Client: My target is the TRAM domain of tRNA-2-methylthio-N(6)-dimethylallyladenosine synthase from Prochlorococcus marinus: ERYLDSIESVLIEGFNPKNSSQIMGRTRTNRLTFVEIPKNIKFNFSLGDEIDVKINEARPFSLTGILCL

The starting design is a 94-residue minibinder: SEEGLSPEEREEYRRQAKILARAYLESVREGIAPVIKSGSPLARRLLRLFRRLERLVAEFQRTADERVFRQIMRTYDELEVVYVAVVAELAAAQ

Predicted structure:
């Protein structure tokens, strides 16, 4: 889909409660996005921060990506 | 984790989480609408899961309970799985 391999700015809104180290947020168009943080990187975030995310999966109800450094 | 949040930040976090939950619900509603019409057993299961999501999001609005939020996320995951099955069913019927 058009989101695959794109870098999207994601507004941090919370955590995925399903026992994942995913951060949840949304794009500027409110597309729901899960963000995976690489295990070898410490990352601190605050609600309202925007982060760059490389989208590697697009689903009907969500996007998934990984933090861009 | 909400480590380091002030009381004000925690209240805002919970408020934003309620807003996000409603947004999730609306995104699912929109996404399933094109495929729910068939009335097949899989389509009916998709609709039942959506109605459960509606109830859970309403509960979360009252409580901001993290256990309810976890149930919302599990229901959402089930919706994605069943959605794929419904889409596959429709494609096979063509």
């Amino acid at each position: 889909e058009r989101y695959l391999d794109s870098i999207e700015s994601v507004l941090i809104e919370g955590f995925n409660p399903k026992n994942s180290s995913q951060i949840m947020g949304r794009t500027r168009t409110n597309r729901l996005t899960f963000v995976e943080i690489p295990k070898n990187i410490k990352f601190n975030f605050s609600l309202g921060d925007e982060i760059d995310v490389k989208i590697n999966e697009a689903r009907p109800f969500s996007l998934t990506g990984i933090l861009c450094l | 984790s909400e480590e380091g949040l002030s009381p004000e930040e925690r209240e805002e976090y919970r408020r934003q989480a309620k807003i996000l939950a409603r947004a999730y619900l609306e995104s699912v509603r929109e996404g399933i609408a094109p495929v729910i019409k068939s009335g097949s057993p899989l389509a009916r299961r998709l609709l039942r899961l959506f109605r459960r999501l509606e109830r859970l999001v309403a509960e979360f609005q009252r409580t901001a309970d993290e256990r309810v939020f976890r149930q919302i996320m599990r229901t959402y995951d089930e919706l994605e799985v069943v959605y794929v099955a419904v889409v596959a069913e429709l494609a096979a019927a063509q």

How does it sit?

Consultant: It has no reliable placement on the target. Every structure and binding outcome here is computed, not measured.

Client: Step 1 is L20I+Y76L, in binder helices 1 and 3, with no known contacts to lose. Does it bind better?

Consultant: No, predicted binding stays about the same. The pose remains unresolved, and the starting design stays the incumbent, the design each step builds on.

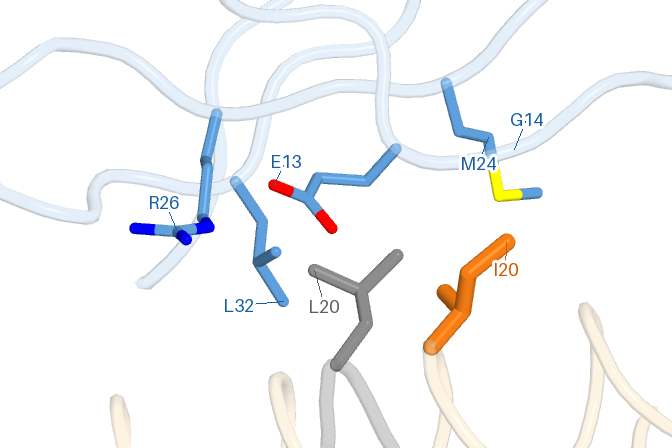
L20I near target M24, R26 and L32, with the old side chain gray, the new one orange and target residues blue. Each close-up shows one of several predicted models, with close polar atoms joined by dashes; the discussion ignores those that don't recur across predictions.

Client: Which direction does binding move with Y24L+Y83H, replacing unplaced tyrosines in those helices?

Consultant: Nowhere; the prediction is flat, and there is still no dependable pose to interpret.

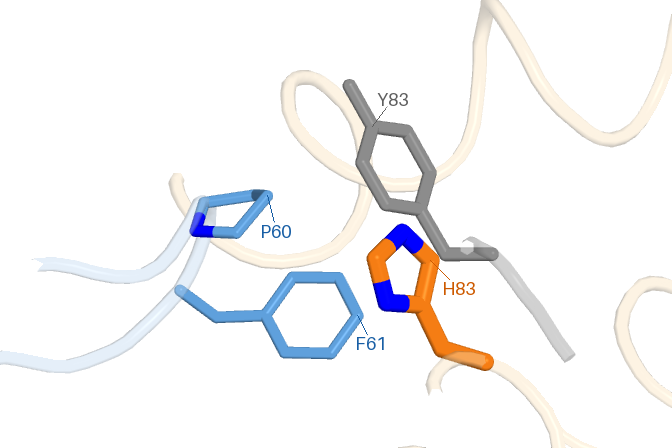
Y83H beside target P60 and F61.

Client: Could I19L+R74A+Y76H+A85L, again in helices 1 and 3, cost any grip?

Consultant: No, the modelled grip tightens, making this the incumbent. A pose emerges, with binder H76 hydrogen-bonding to target R59 and S62. Binder A74 grazes target K18, while L19 and L85 find no lasting partner. Histidine's compact polar ring may suit that spot, but no substitution is isolated.

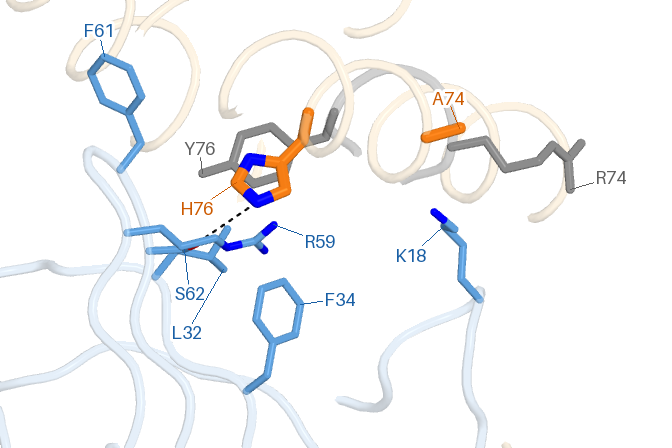
Y76H and R74A with target K18, R59, F61 and S62.

Client: In helix 3, F69 rests on target P17 and M24, R70 on P17, and D77 forms salt bridges with target K18 and R59. Does F69I+R70I+D77Q improve binding?

Consultant: No, it is predicted to bind far worse, and the pose becomes uncertain. Removing an acid between basic target residues is a plausible cause, though lost packing could also matter.

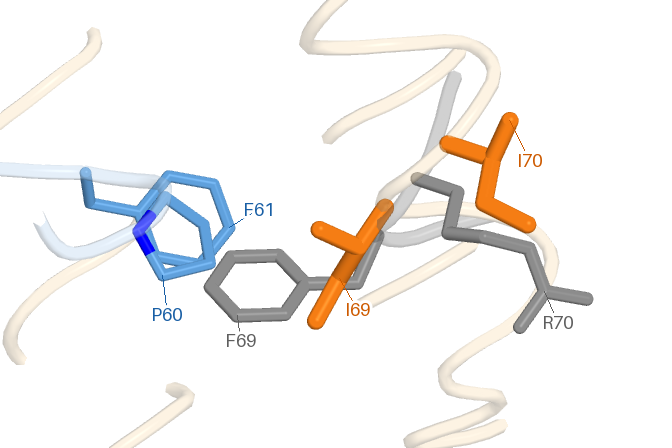
F69I and R70I with target P60 and F61, the old binder overlaid on the new pose.

Client: Binder A23 skims target R26 and N30. Binder E80 lies against target R59, P60 and F61, pairing with R59's charge and hydrogen-bonding to S62 and the F61 and S62 backbone. Where does A23D+E80L take binding?

Consultant: Sharply downward in the prediction, with no settled pose. Leucine cannot make glutamate's polar bonds, which may explain it, although A23D could contribute.

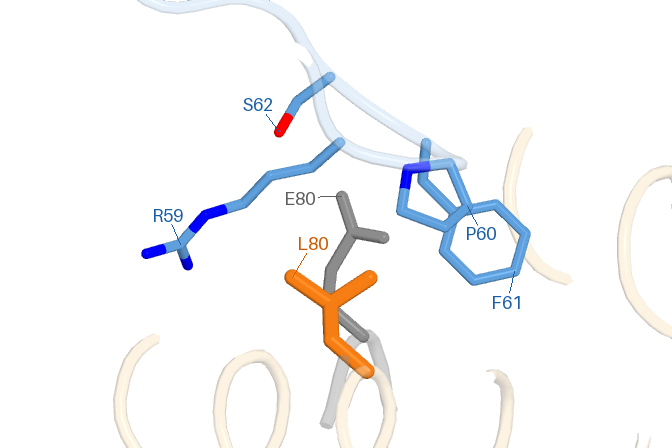
E80L among target R59, P60, F61 and S62.

Client: Binder M73 nestles against target P17, K18, M24 and F34. Could M73V+E80F, which also replaces that glutamate, weaken the grip?

Consultant: Yes, the computed grip loosens greatly, and the placement is lost. Valine has less reach and phenylalanine has no charge, so both patches probably suffer.

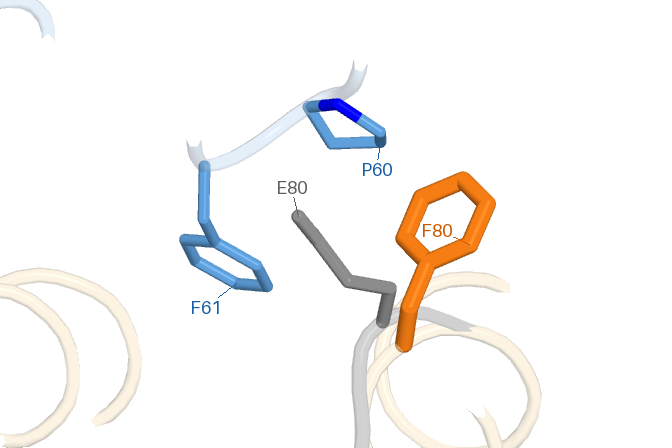
E80F with target P60 and F61, the old binder overlaid on the new pose.

Client: Binder E12 brushes target L47, and R70 leans on target P17. Does E12R+R70E help?

Consultant: No, expected binding is about level, so the incumbent stays. The pose shifts, leaving binder R12 without a steady partner and E70 just reaching target N19 and Q22. Neither old side chain seems essential.

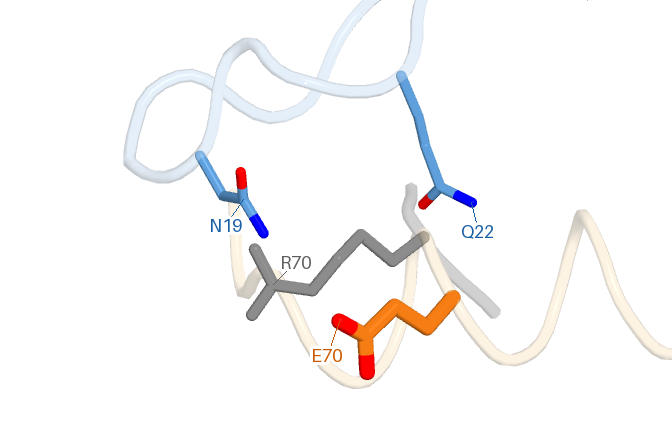
R70E with target N19 and Q22, the old binder overlaid on the new pose.

Client: Binder Y24 sits on target L32, and M73 on the patch around target M24. Which way does Y24E+M73Q move binding?

Consultant: Strongly upward in the prediction, giving a new incumbent. Binder E24 lightly meets target K18 and L32, and Q73 lies along K18. The binder repositions: its Y13 reaches target P17, and its Q16 hydrogen-bonds to the target F15 backbone. Polar partners may suit the lysine better, but the substitutions share the credit.

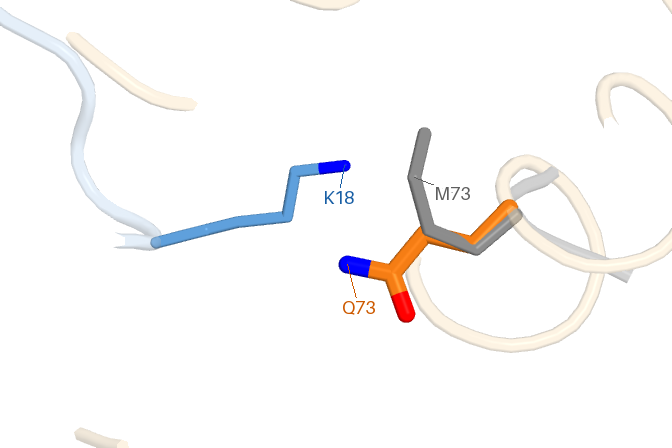
M73Q with target K18, the old binder overlaid on the new pose.

Client: Besides that bond, binder Q16 touches target G14, F15 and P17, while Q73 has target K18. Could Q16I+Q73E cost grip?

Consultant: Yes, the modelled grip loosens. Binder I16 still meets target F15 and P17, and E73 stays on K18. Isoleucine cannot keep the hydrogen bond to the backbone, a likely but unisolated cause.

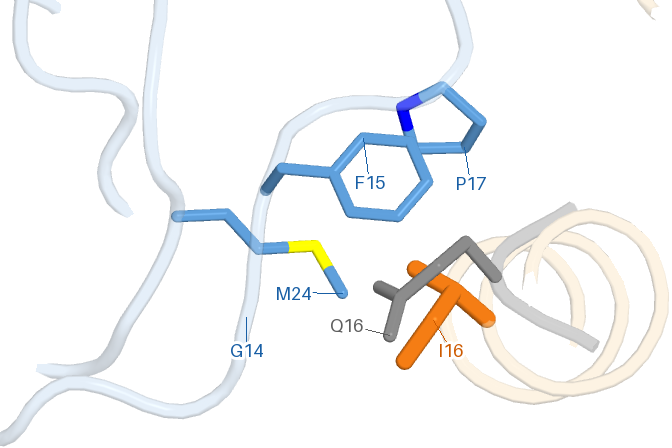
Q16I beside target G14, F15 and P17.

Client: Binder V28 contacts target F61, and F69 now contacts target K18. Does V28L+F69Y bind better?

Consultant: No, predicted binding is far worse. Binder L28 keeps target F61, while Y69 only grazes target P17 and K18. Larger side chains may disturb the fit, but these modest contact changes hardly explain so large a drop.

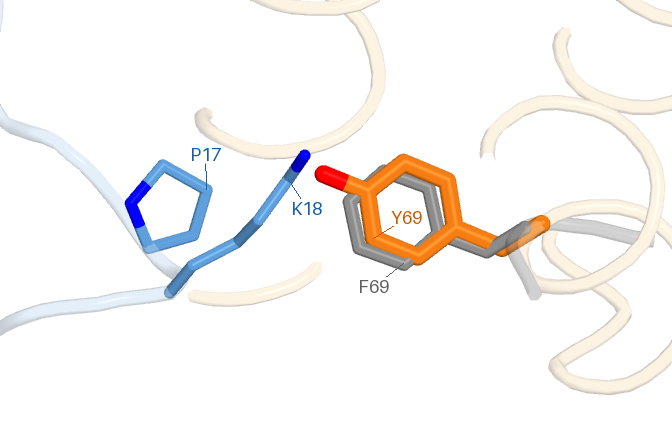
F69Y beside target P17 and K18.

Client: P41 and Q61 in binder helix 2 have no steady contacts, and V84 just reaches target P60. Where does binding go with P41A+Q61M+V84R?

Consultant: Nowhere, by the prediction, so nothing is kept. Binder R84 settles against target P60, but L19 and L20 lose their packing on target M24, perhaps offsetting that.

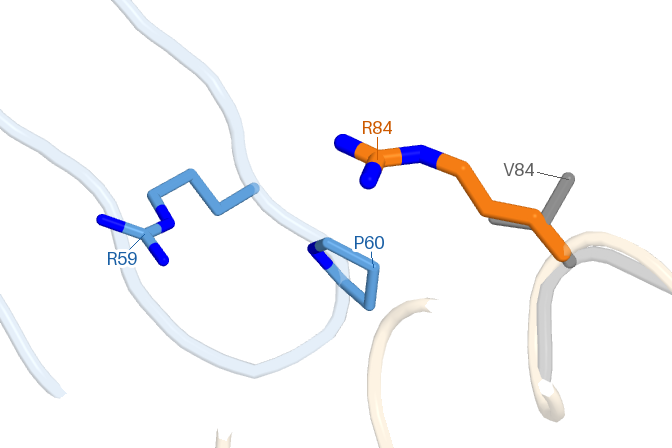
V84R near target R59 and P60.

Client: Binder L20 fits among target P17, K18, M24 and F34, while E80 pairs with target R59. Could L20F+E80Q loosen the hold?

Consultant: Yes, the predicted hold weakens greatly, with no trustworthy pose. The ring may crowd the patch, and the amide gives up a salt bridge; either could be responsible.

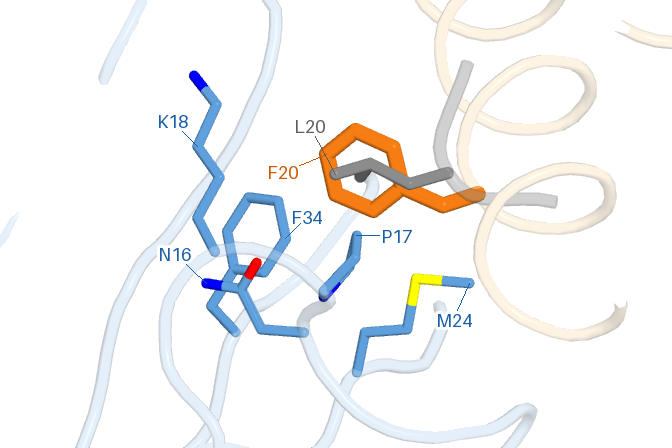
L20F among target P17, K18, M24 and F34.

Client: Binder R14 and V81 lack stable contacts, while G31 and V84 skim target F61 and P60, respectively. Does R14Q+G31A+V81A+V84R improve things?

Consultant: No, computed binding is about unchanged, and the incumbent stands. Binder A31 and R84 sit more fully on those partners, apparently to little effect.

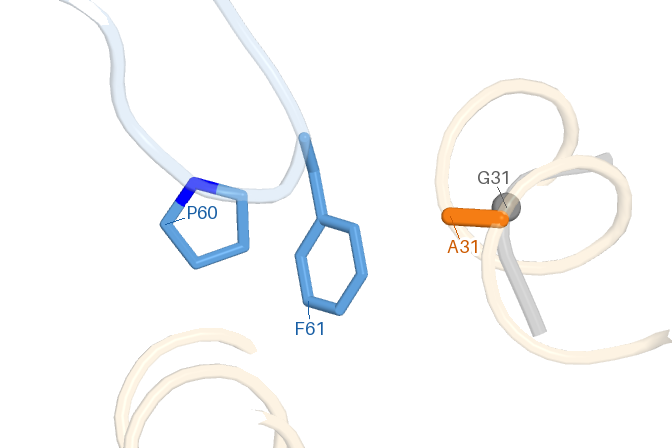
G31A beside target P60 and F61.

Client: Binder E12 now touches target F15, L19 touches M24, loop residue K37 is free, and V84 skims P60. Which direction for E12R+L19I+K37P+V84R?

Consultant: Neither; the prediction is flat, and these are set aside. Binder R12 keeps target F15, I19 eases off M24, and R84 meets P60. Position 12 seems to tolerate either charge.

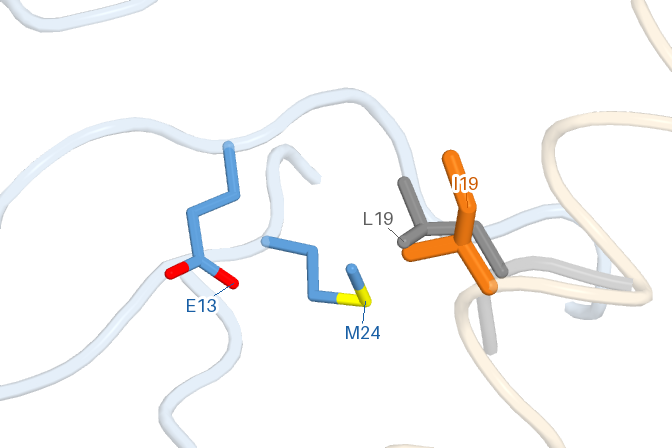
L19I near target E13 and M24.

Client: Binder S27 hydrogen-bonds to target R26 and touches F61, F69 lies on target K18, and H76 brushes F61. Could S27Y+F69W+H76F cost grip?

Consultant: Yes, a great deal of the predicted grip. Yet binder Y27 keeps the R26 bond and adds bonds to the target N30 and L32 backbone, while W69 meets target P17 and F76 meets F61. The bulk may displace helix 1, since binder A23 loses its backbone bond to target R26.

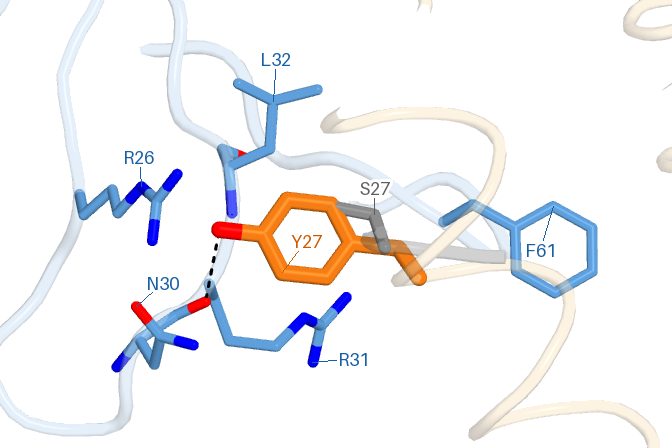
S27Y among target R26, N30, R31, L32 and F61.

Client: Binder R14 has no regular partner, and L79 and V84 only graze target F61 and P60. Does R14Q+L79A+V84R bind better?

Consultant: Yes, predicted binding rises slightly, and this becomes the incumbent. Binder R84 rests on target P60, A79 still grazes F61, and Q14 stays free. The contacts leave the gain unexplained, as V84R also appears in flat steps.

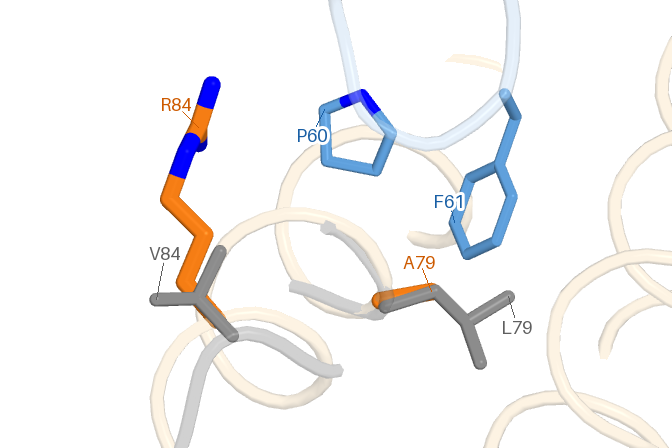
V84R and L79A with target P60 and F61.

Client: Binder Q16 bonds to the target F15 backbone, S27 touches target F61, and E80 lies across target R59 to F61. Which way with Q16N+S27E+E80Q?

Consultant: Steeply downward in the prediction, without a definite pose. A shorter amide at 16, a charge beside target F61 and a neutralized position 80 could each hurt.

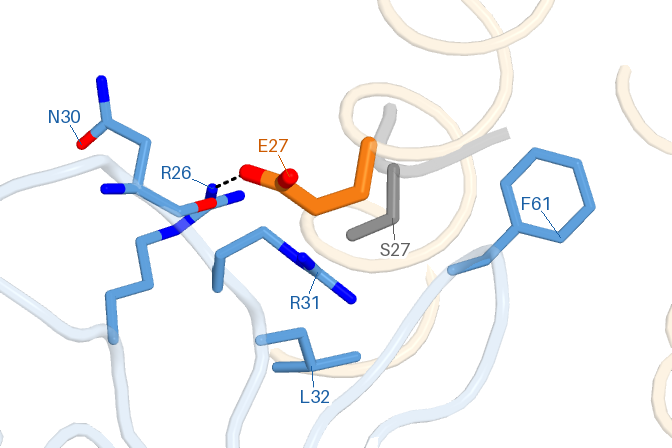
S27E near target R26, N30, L32 and F61.

Client: Which design is best overall?

Consultant: The step 16 design, predicted to bind far better than the start, with a confident interface. It carries R14Q+I19L+Y24E+M73Q+R74A+Y76H+L79A+V84R+A85L.

Its sequence is: SEEGLSPEEREEYQRQAKLLARAELESVREGIAPVIKSGSPLARRLLRLFRRLERLVAEFQRTADERVFRQIQATHDEAEVVYRLVVAELAAAQ

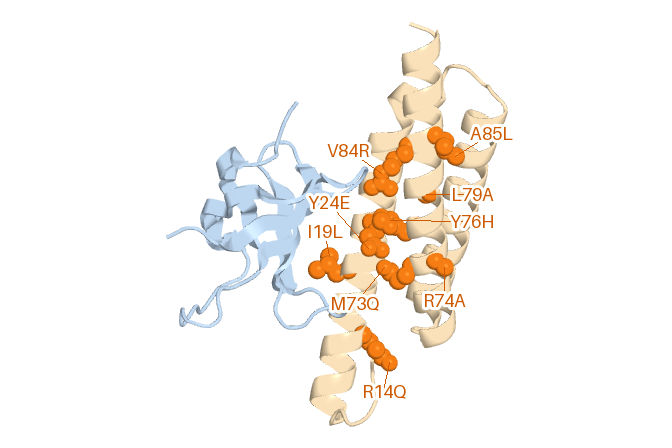
The final complex, with the target pale blue, the binder pale orange and side chains that differ from the start as orange spheres.

Client: What does this target want from a binder?

Consultant: The predictions favor helices 1 and 3 covering the target's loops around K18 and F61 and the neighbouring strands. In helix 1, they favor Q16 bonding to the target F15 backbone, and leucines at 19 and 20 over target M24. Target K18 suits polar partners: binder E24 ends up in a salt bridge with it and Q73 in a hydrogen bond, with F69 alongside.

Binder S27, V28, I32, H76 and Y83 surround target F61, and the predictions favor glutamate at 80 beside target R59. Every variant replacing E80 loses its pose, though always with other substitutions present. They also argue against combinations that neutralize binder D77 or enlarge positions 20, 27, 28 and 69, even when the larger residue adds contacts.